# A nanobody against a MarR-family regulator

The target is a MarR-family transcriptional regulator from Alphaproteobacteria.

Target sequence: MSFDLDRFLPYRLSVAAARLSRRFAALYEAEAGLSTPEWRVLAHLAHSGAVSVRDITARVHLDKSMVSRAASRLQEAGLVRKSGNAADRRLVALELTPAGRALMARLGRIAEAFQADLLAELGPEAEALDRALAKIDQRENRD

Starting nanobody, numbered sequentially along the chain: QVQLQESGGGLVQAGGSLRLSCAASGNTRSFPLMGWYRQAPGKEREFVAAITRLGSTIYADSVKGRFTISRDNAKNTVYLQMNSLKPEDTAVYYCASILGGYWGQGTQVTVSS

Here is the predicted structure of the unmutated complex.
């Protein structure tokens, strides 16, 4: 009996996701010099609005220290700001500044083009893949 | 160490034009995102324009169509061409290496009505 790691779906999905992430990272690194943690923080804030560091950490699959360092660099750059009660850090949230929103509008168009190219590469299989991922998500939500 | 030096500010009548320059010195070969911010008296500093390493430009809505940001990478210089100036454009303008953490001292732009 042999276990075939290359056919083990959780492993295959993880590798495929990492490869796609590296392809896209080359684009935002070239465009704006963003690191992956910085991109993920910006993208999440663009999607969700003002949220806490804890909420970002849960969503972007990075540890808290990586999120905190990225947020600090983005804040120093004027792309992100802290908001909320300075005396109670549980109430501190992060949000995009006007500069951050403008940058994310540009990067969003790059992300949309990347997505369109990826779907074209997958061709007829793209819809089936979407359905398969949706099933995985539905099962996790029931548990 | 990086230093940013703004120039080109001044007094101009409404409808006029100014060109701001930002010369970067030091280890500047990879300033991927450069930009301009402004701060009027009693207001928070606000984003004006940015330019990416590859030359893509980003503008605040209030200046779109009137201001043009550009860069000359050989001279390590970023420019802001400001046309059709309005009194509400009066502010101190700051050049920044966005994500690099460097700011200039600022240059005053005053637009009289």
């Amino acid at each position: 009996m042999s276990f075939d790691l290359d056919r083990f779906l959780p492993y295959r999905l993880s590798v495929a996701a990492a490869r796609l992430s590296r392809r896209f990272a080359a684009l935002y690194e070239a465009e704006a010099g963003l690191s992956t943690p910085e991109w993920r923080v910006l993208a999440h804030l663009a999607h969700s609005g003002a949220v806490s560091v804890r909420d970002i950490t849960a969503r972007v699959h990075l540890d808290k220290s990586m999120v905190s360092r990225a947020a600090s660099r983005l804040q120093e750059a004027g792309l992100v700001r802290k908001s909320g009660n300075a005396a109670d850090r549980r109430l501190v949230a992060l949000e995009l500044t006007p500069a951050g929103r403008a940058l994310m509008a540009r990067l969003g168009r790059i992300a949309e083009a990347f997505q369109a190219d990826l779907l074209a590469e997958l061709g007829p299989e793209a819809e089936a893949l979407d359905r398969a991922l949706a099933k995985i998500d539905q099962r996790e939500n029931r548990d | 160490q990086v230093q940013l030096q703004e120039s080109g500010g001044g007094l101009v009548q409404a409808g006029g034009s100014l060109r701001l320059s930002c010369a970067a010195s030091g280890n500047t070969r990879s300033f991927p995102l450069m930009g301009w911010y402004r701060q009027a008296p009693g207001k928070e500093r606000e984003f004006v324009a940015a330019i990416t390493r590859l030359g893509s430009t980003i503008y605040a809505d209030s200046v779109k169509g009137r201001f043009t940001i550009s860069r000359d990478n050989a001279k390590n210089t970023v420019y802001l061409q400001m046309n059709s100036l309005k009194p509400e454009d009066t502010a101190v303008y700051y050049c920044a290496s966005i994500l690099g953490g460097y700011w200039g001292q600022g240059t005053q732009v005053t637009v009289s009505s």

All structures and outcomes described here were computed, not measured.

## 1. L33Y and I98Q

The first design combined L33Y in CDR1 with I98Q in CDR3, and predicted binding was weaker. In the starting nanobody, Leu33 grazed the target's Ala32 and Leu103, while Ile98 rested against its Leu79. The variant could not be placed reliably on the target. Both mutations brought polar groups toward nonpolar partners, a possible cost, but neither could be blamed separately. The start remained the incumbent, the best design so far.

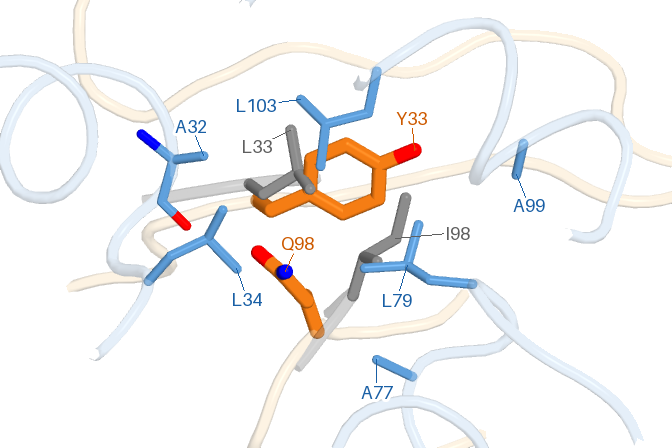
L33Y and I98Q with target Ala32, Leu79 and Leu103; old side chains are gray, new ones orange and target residues blue. Here and below, any dashes link polar atoms that lie close in one sampled model; the discussion ignores those that don't recur across predictions.

## 2. L54D

L54D, in CDR2, reduced predicted binding. Leu54 had lightly touched the target's Ala30 and Glu31, and with aspartate the binding geometry became uncertain. A carboxylate may have been repelled by Glu31, and it offered little nonpolar surface to the alanine. The mutation was dropped.

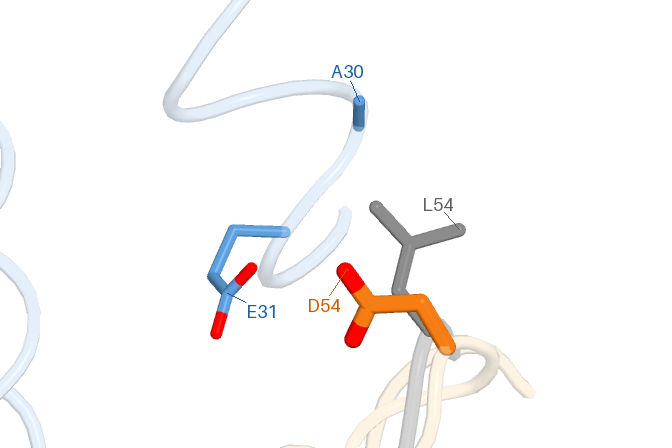
L54D, laid onto the earlier design's pose, with target Ala30 and Glu31.

## 3. L54F

With L54F, predicted binding was much stronger. The ring lay against the target's Ala30 and Glu31, which leucine had only brushed. Neighboring Arg53 gained a hydrogen bond to the backbone of target Ala30 and a backbone-to-backbone bond with Glu31. In CDR3, Leu99 gained a backbone hydrogen bond with target Arg73. A broad, uncharged face probably seated the loop better than leucine or aspartate could. This design became the incumbent.

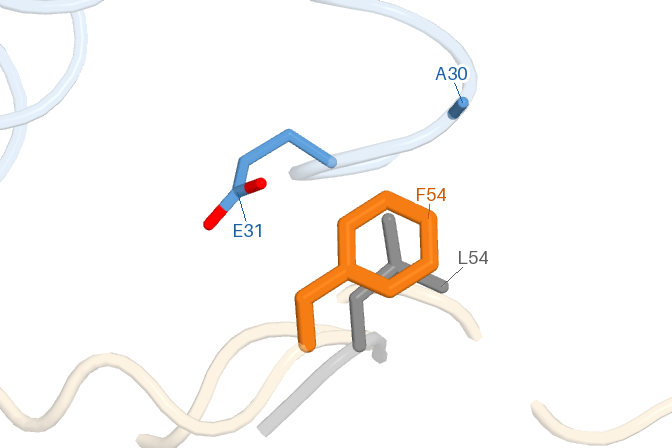
L54F with target Ala30 and Glu31.

## 4. L99V

The CDR3 mutation L99V was predicted to be harmful. Leu99 had reached the target's Leu34, Glu38, Arg73, Leu74 and Ala77. The shorter valine lay against only Gly33 and Leu34, though it kept the backbone hydrogen bond with Arg73. In CDR2, Ser56 lost its hydrogen bond to target Arg106, while Thr57 gained one through its backbone. Lost packing may have mattered in this background, and Leu99 stayed.

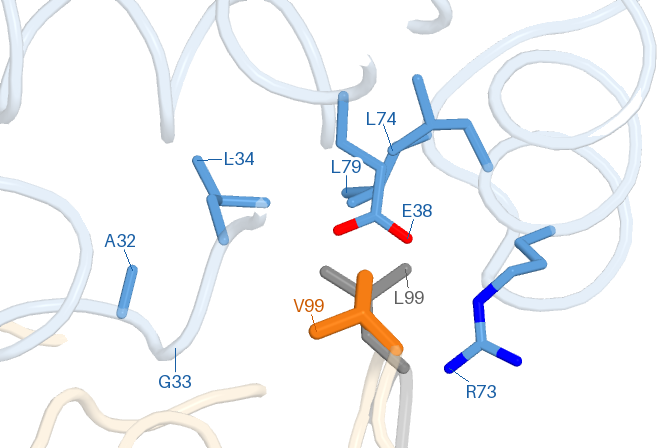
L99V with target Gly33, Leu34, Glu38, Arg73 and Leu74.

## 5. L99V and G100R

Pairing L99V with G100R, also in CDR3, gave weaker predicted binding than the incumbent. Val99 retained only the target's Leu34 among leucine's partners and lacked the bond with Arg73. Neither glycine nor arginine at position 100 made lasting contact, so nothing evident offset the loss. The pair was discarded.

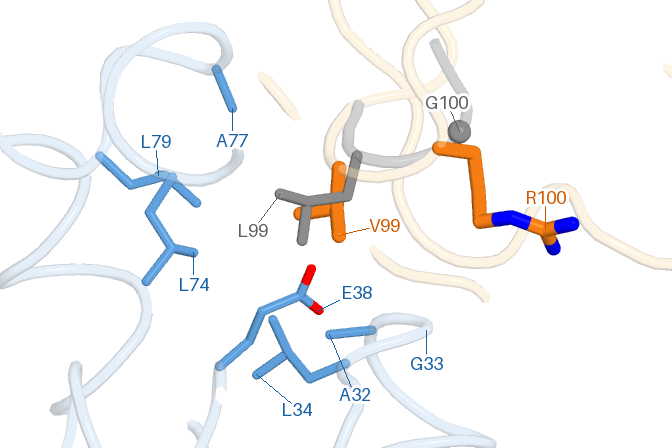
L99V and G100R with target Leu34, Glu38, Leu74 and Ala77.

## 6. L33F and G100R

Predicted binding improved with L33F and G100R together. In the incumbent, Leu33 lay against the target's Ala32; phenylalanine kept that contact and extended to Leu103. Arg100 only skimmed target Gly33 and Glu38, and Leu99 lost its backbone bond with Arg73. A larger hydrophobic side chain bridging alanine and leucine offered a plausible explanation, although the ring was not tested alone. Both mutations were carried forward.

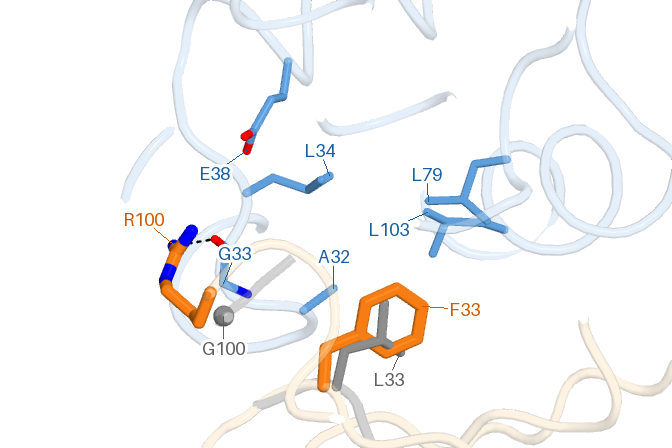
L33F and G100R with target Ala32, Gly33, Glu38 and Leu103.

## 7. F33V and I98L

F33V with I98L sharply reduced predicted binding, and no dependable complex emerged. Phe33 had spanned the target's Ala32 and Leu103, whereas Ile98 by then only grazed its Ala77. Valine may have been too short to replace the ring, though the altered branching at position 98 could also have contributed. The incumbent stood.

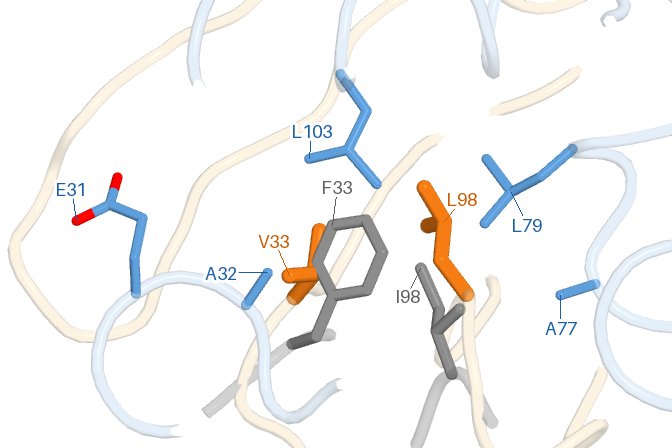
F33V and I98L with target Ala32, Ala77 and Leu103.

## 8. S56F and L99V

S56F in CDR2, combined with L99V, strengthened predicted binding. Ser56 had hydrogen-bonded to the target's Glu31 and Arg106. Phenylalanine gave up those bonds and lay against Ala102 and Arg106, whose long side chain and flat guanidinium group can suit an aromatic ring. Val99 kept target Glu38 but lost leucine's contacts with Arg73, Leu74 and Ala77.

Since L99V had been predicted to be harmful in design 4, Phe56 was the likelier source of the gain. The background had changed, however, and S56F was never isolated. The double mutant became the incumbent.

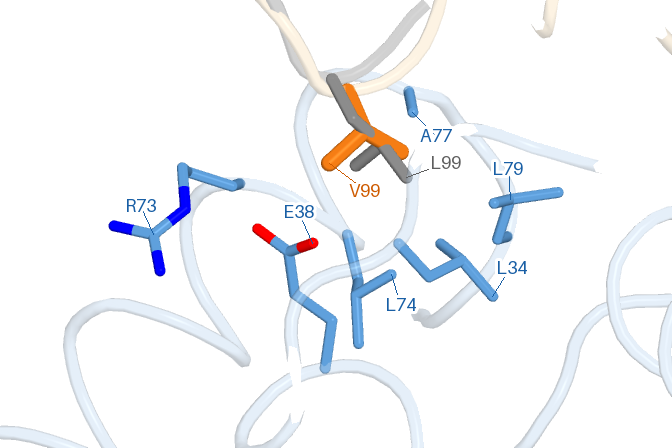
L99V with target Glu38, Arg73, Leu74 and Ala77.

## 9. P32A and R53N

P32A in CDR1 and R53N in CDR2 left predicted binding essentially unchanged. The binder's Pro32 had touched target Ala32 and Gly33; its replacement kept only Ala32. Asn53 preserved arginine's hydrogen bonds to the backbone of target Ala30 and Glu31, while packing against Glu31 alone. Val99 picked up target Leu74. Neither mutation was adopted.

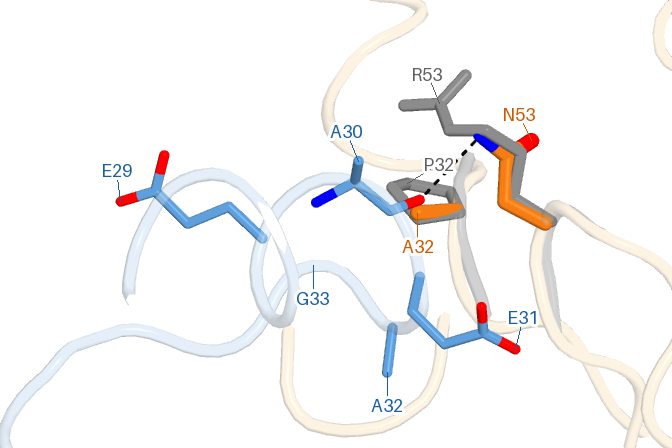
P32A and R53N with target Ala30, Glu31, Ala32 and Gly33.

## 10. R53N

Alone, R53N was predicted to be harmless. Asparagine again lost the packing against target Ala30 but maintained the hydrogen bonds with Ala30 and Glu31. This suggested that hydrogen bonding mattered more here than arginine's length or charge. With no gain, Arg53 stayed.

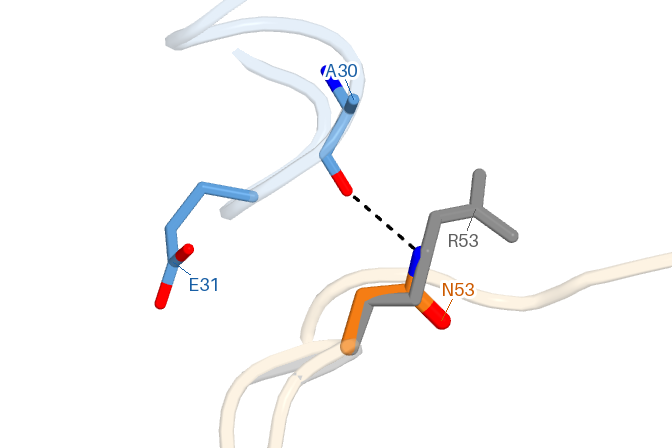
R53N with target Ala30 and Glu31.

## 11. R53I

Predicted binding was weaker with R53I. Isoleucine made only glancing contact with the target's Ala30 and Glu31, and the hydrogen bonds to both disappeared. Its side chain cannot donate such a bond, and its branching may have disturbed the backbone pairing. A new bond from Arg100 to the backbone of target Gly33 apparently did not compensate, and the mutation was set aside.

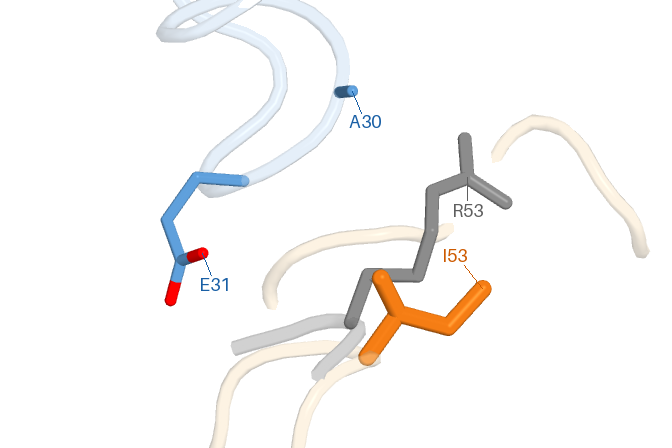
R53I with target Ala30 and Glu31.

## 12. P32A

P32A by itself made little difference to predicted binding. The new alanine still touched target Ala32 but no longer Gly33. Meanwhile, Val99 reached target Leu74, and Arg100 hydrogen-bonded to the backbone of Gly33. The proline ring seemed dispensable, but the incumbent was retained.

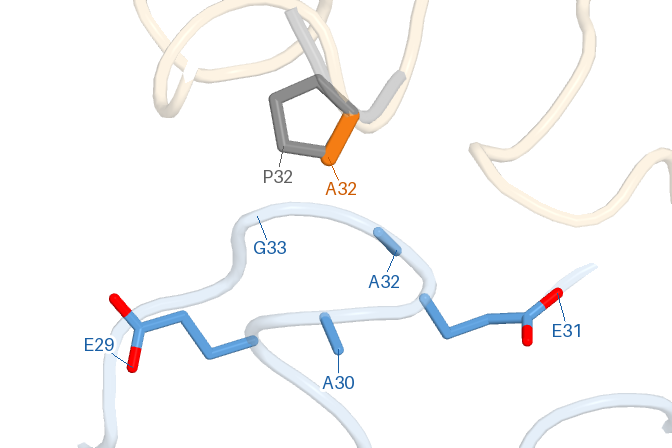
P32A with target Ala32 and Gly33.

## 13. R29K

R29K, in CDR1, left predicted binding about the same. Neither side chain engaged the target consistently, and the positive charge was conserved, so little change was to be expected. Arg29 was kept.

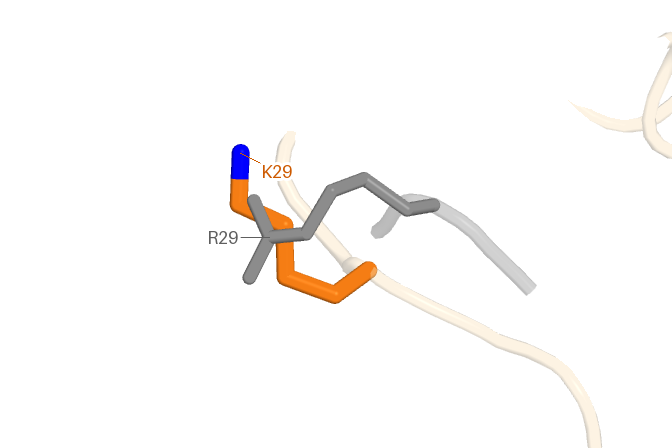
R29K, with no target residue close enough to be drawn.

## 14. F33V and R100W

Together, F33V and R100W were predicted to be very harmful. The incumbent's Phe33 lay across target Ala32 and Leu103, while Arg100 merely brushed Gly33. The variant had no trustworthy placement. Sharing F33V with design 7 cast suspicion on the loss of the ring, although the bulky tryptophan could not be cleared. The incumbent was unchanged.

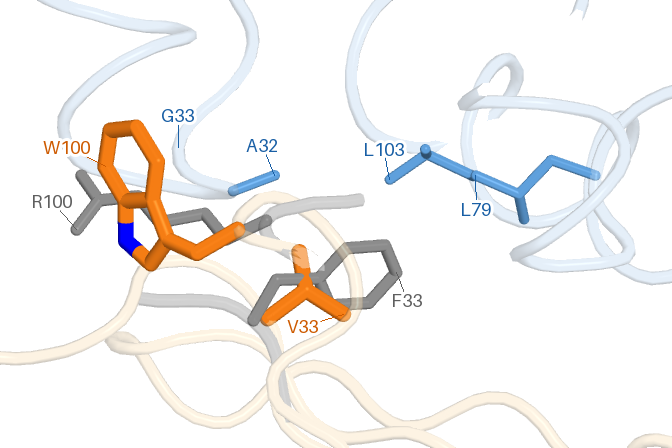
F33V and R100W, laid onto the earlier design's pose, with target Ala32, Gly33 and Leu103.

## 15. F33Y and F56L

Predicted binding was much weaker with F33Y and F56L, and the model left the complex poorly defined. Tyrosine added a hydroxyl to the ring that had met target Ala32 and Leu103, while leucine replaced the ring that had met Ala102 and Arg106. A buried hydroxyl without a partner would also fit design 1, but lost packing at position 56 was equally plausible. Neither mutation was kept.

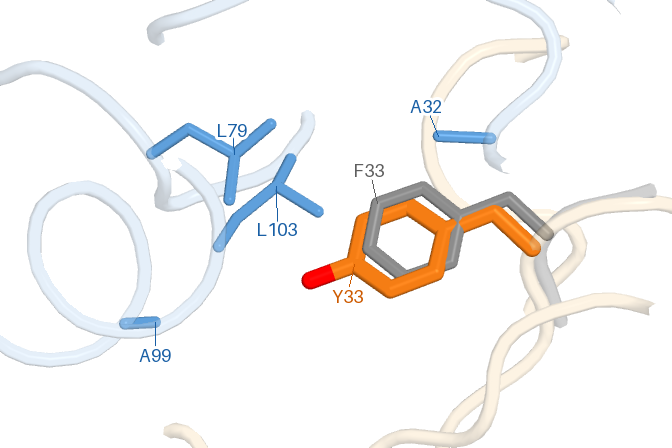
F33Y with target Ala32 and Leu103.

## What the predictions favor

Design 8 was the best overall. It carried L33F, L54F, S56F, L99V and G100R, with a confidently modelled interface and much stronger predicted binding than the start.

Final sequence: QVQLQESGGGLVQAGGSLRLSCAASGNTRSFPFMGWYRQAPGKEREFVAAITRFGFTIYADSVKGRFTISRDNAKNTVYLQMNSLKPEDTAVYYCASIVRGYWGQGTQVTVSS

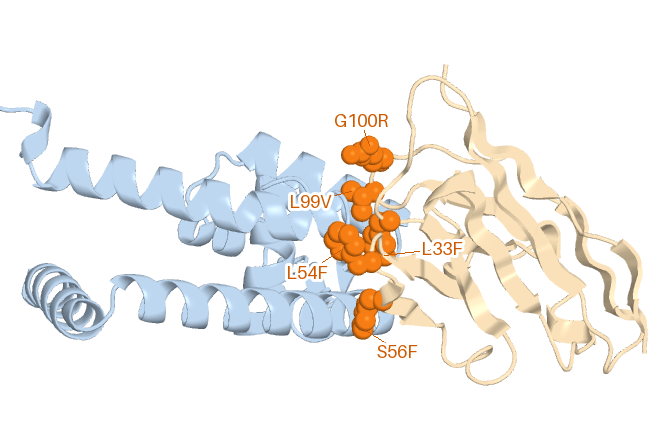
The final complex, with the target pale blue, the binder pale orange and side chains that differ from the start as orange spheres.

The predictions favored nonpolar rings against the target's helices. The clearest case was the binder's Phe54, against target Ala30 and Glu31. Phe33, against Ala32 and Leu103, and Phe56, against Ala102 and Arg106, were supported only in combination with other mutations. Binder position 53 suited a hydrogen-bond donor, arginine or asparagine, able to engage the backbone of target Ala30.

Untested binder residues completed the interface. Thr52 hydrogen-bonded to target Glu31, and Tyr37 to the backbone of Ala77. Phe47 met target Ala99, and Ile58 covered Ala99, Ala102 and Leu103.

Binder positions 29 and 32 tolerated the modest changes tried, while Val99 and Arg100 showed no benefit of their own. The predictions argued against aspartate at 54, isoleucine at 53 and shortening Leu99 alone. Less certainly, because each came with another mutation, they disfavored valine or tyrosine at 33.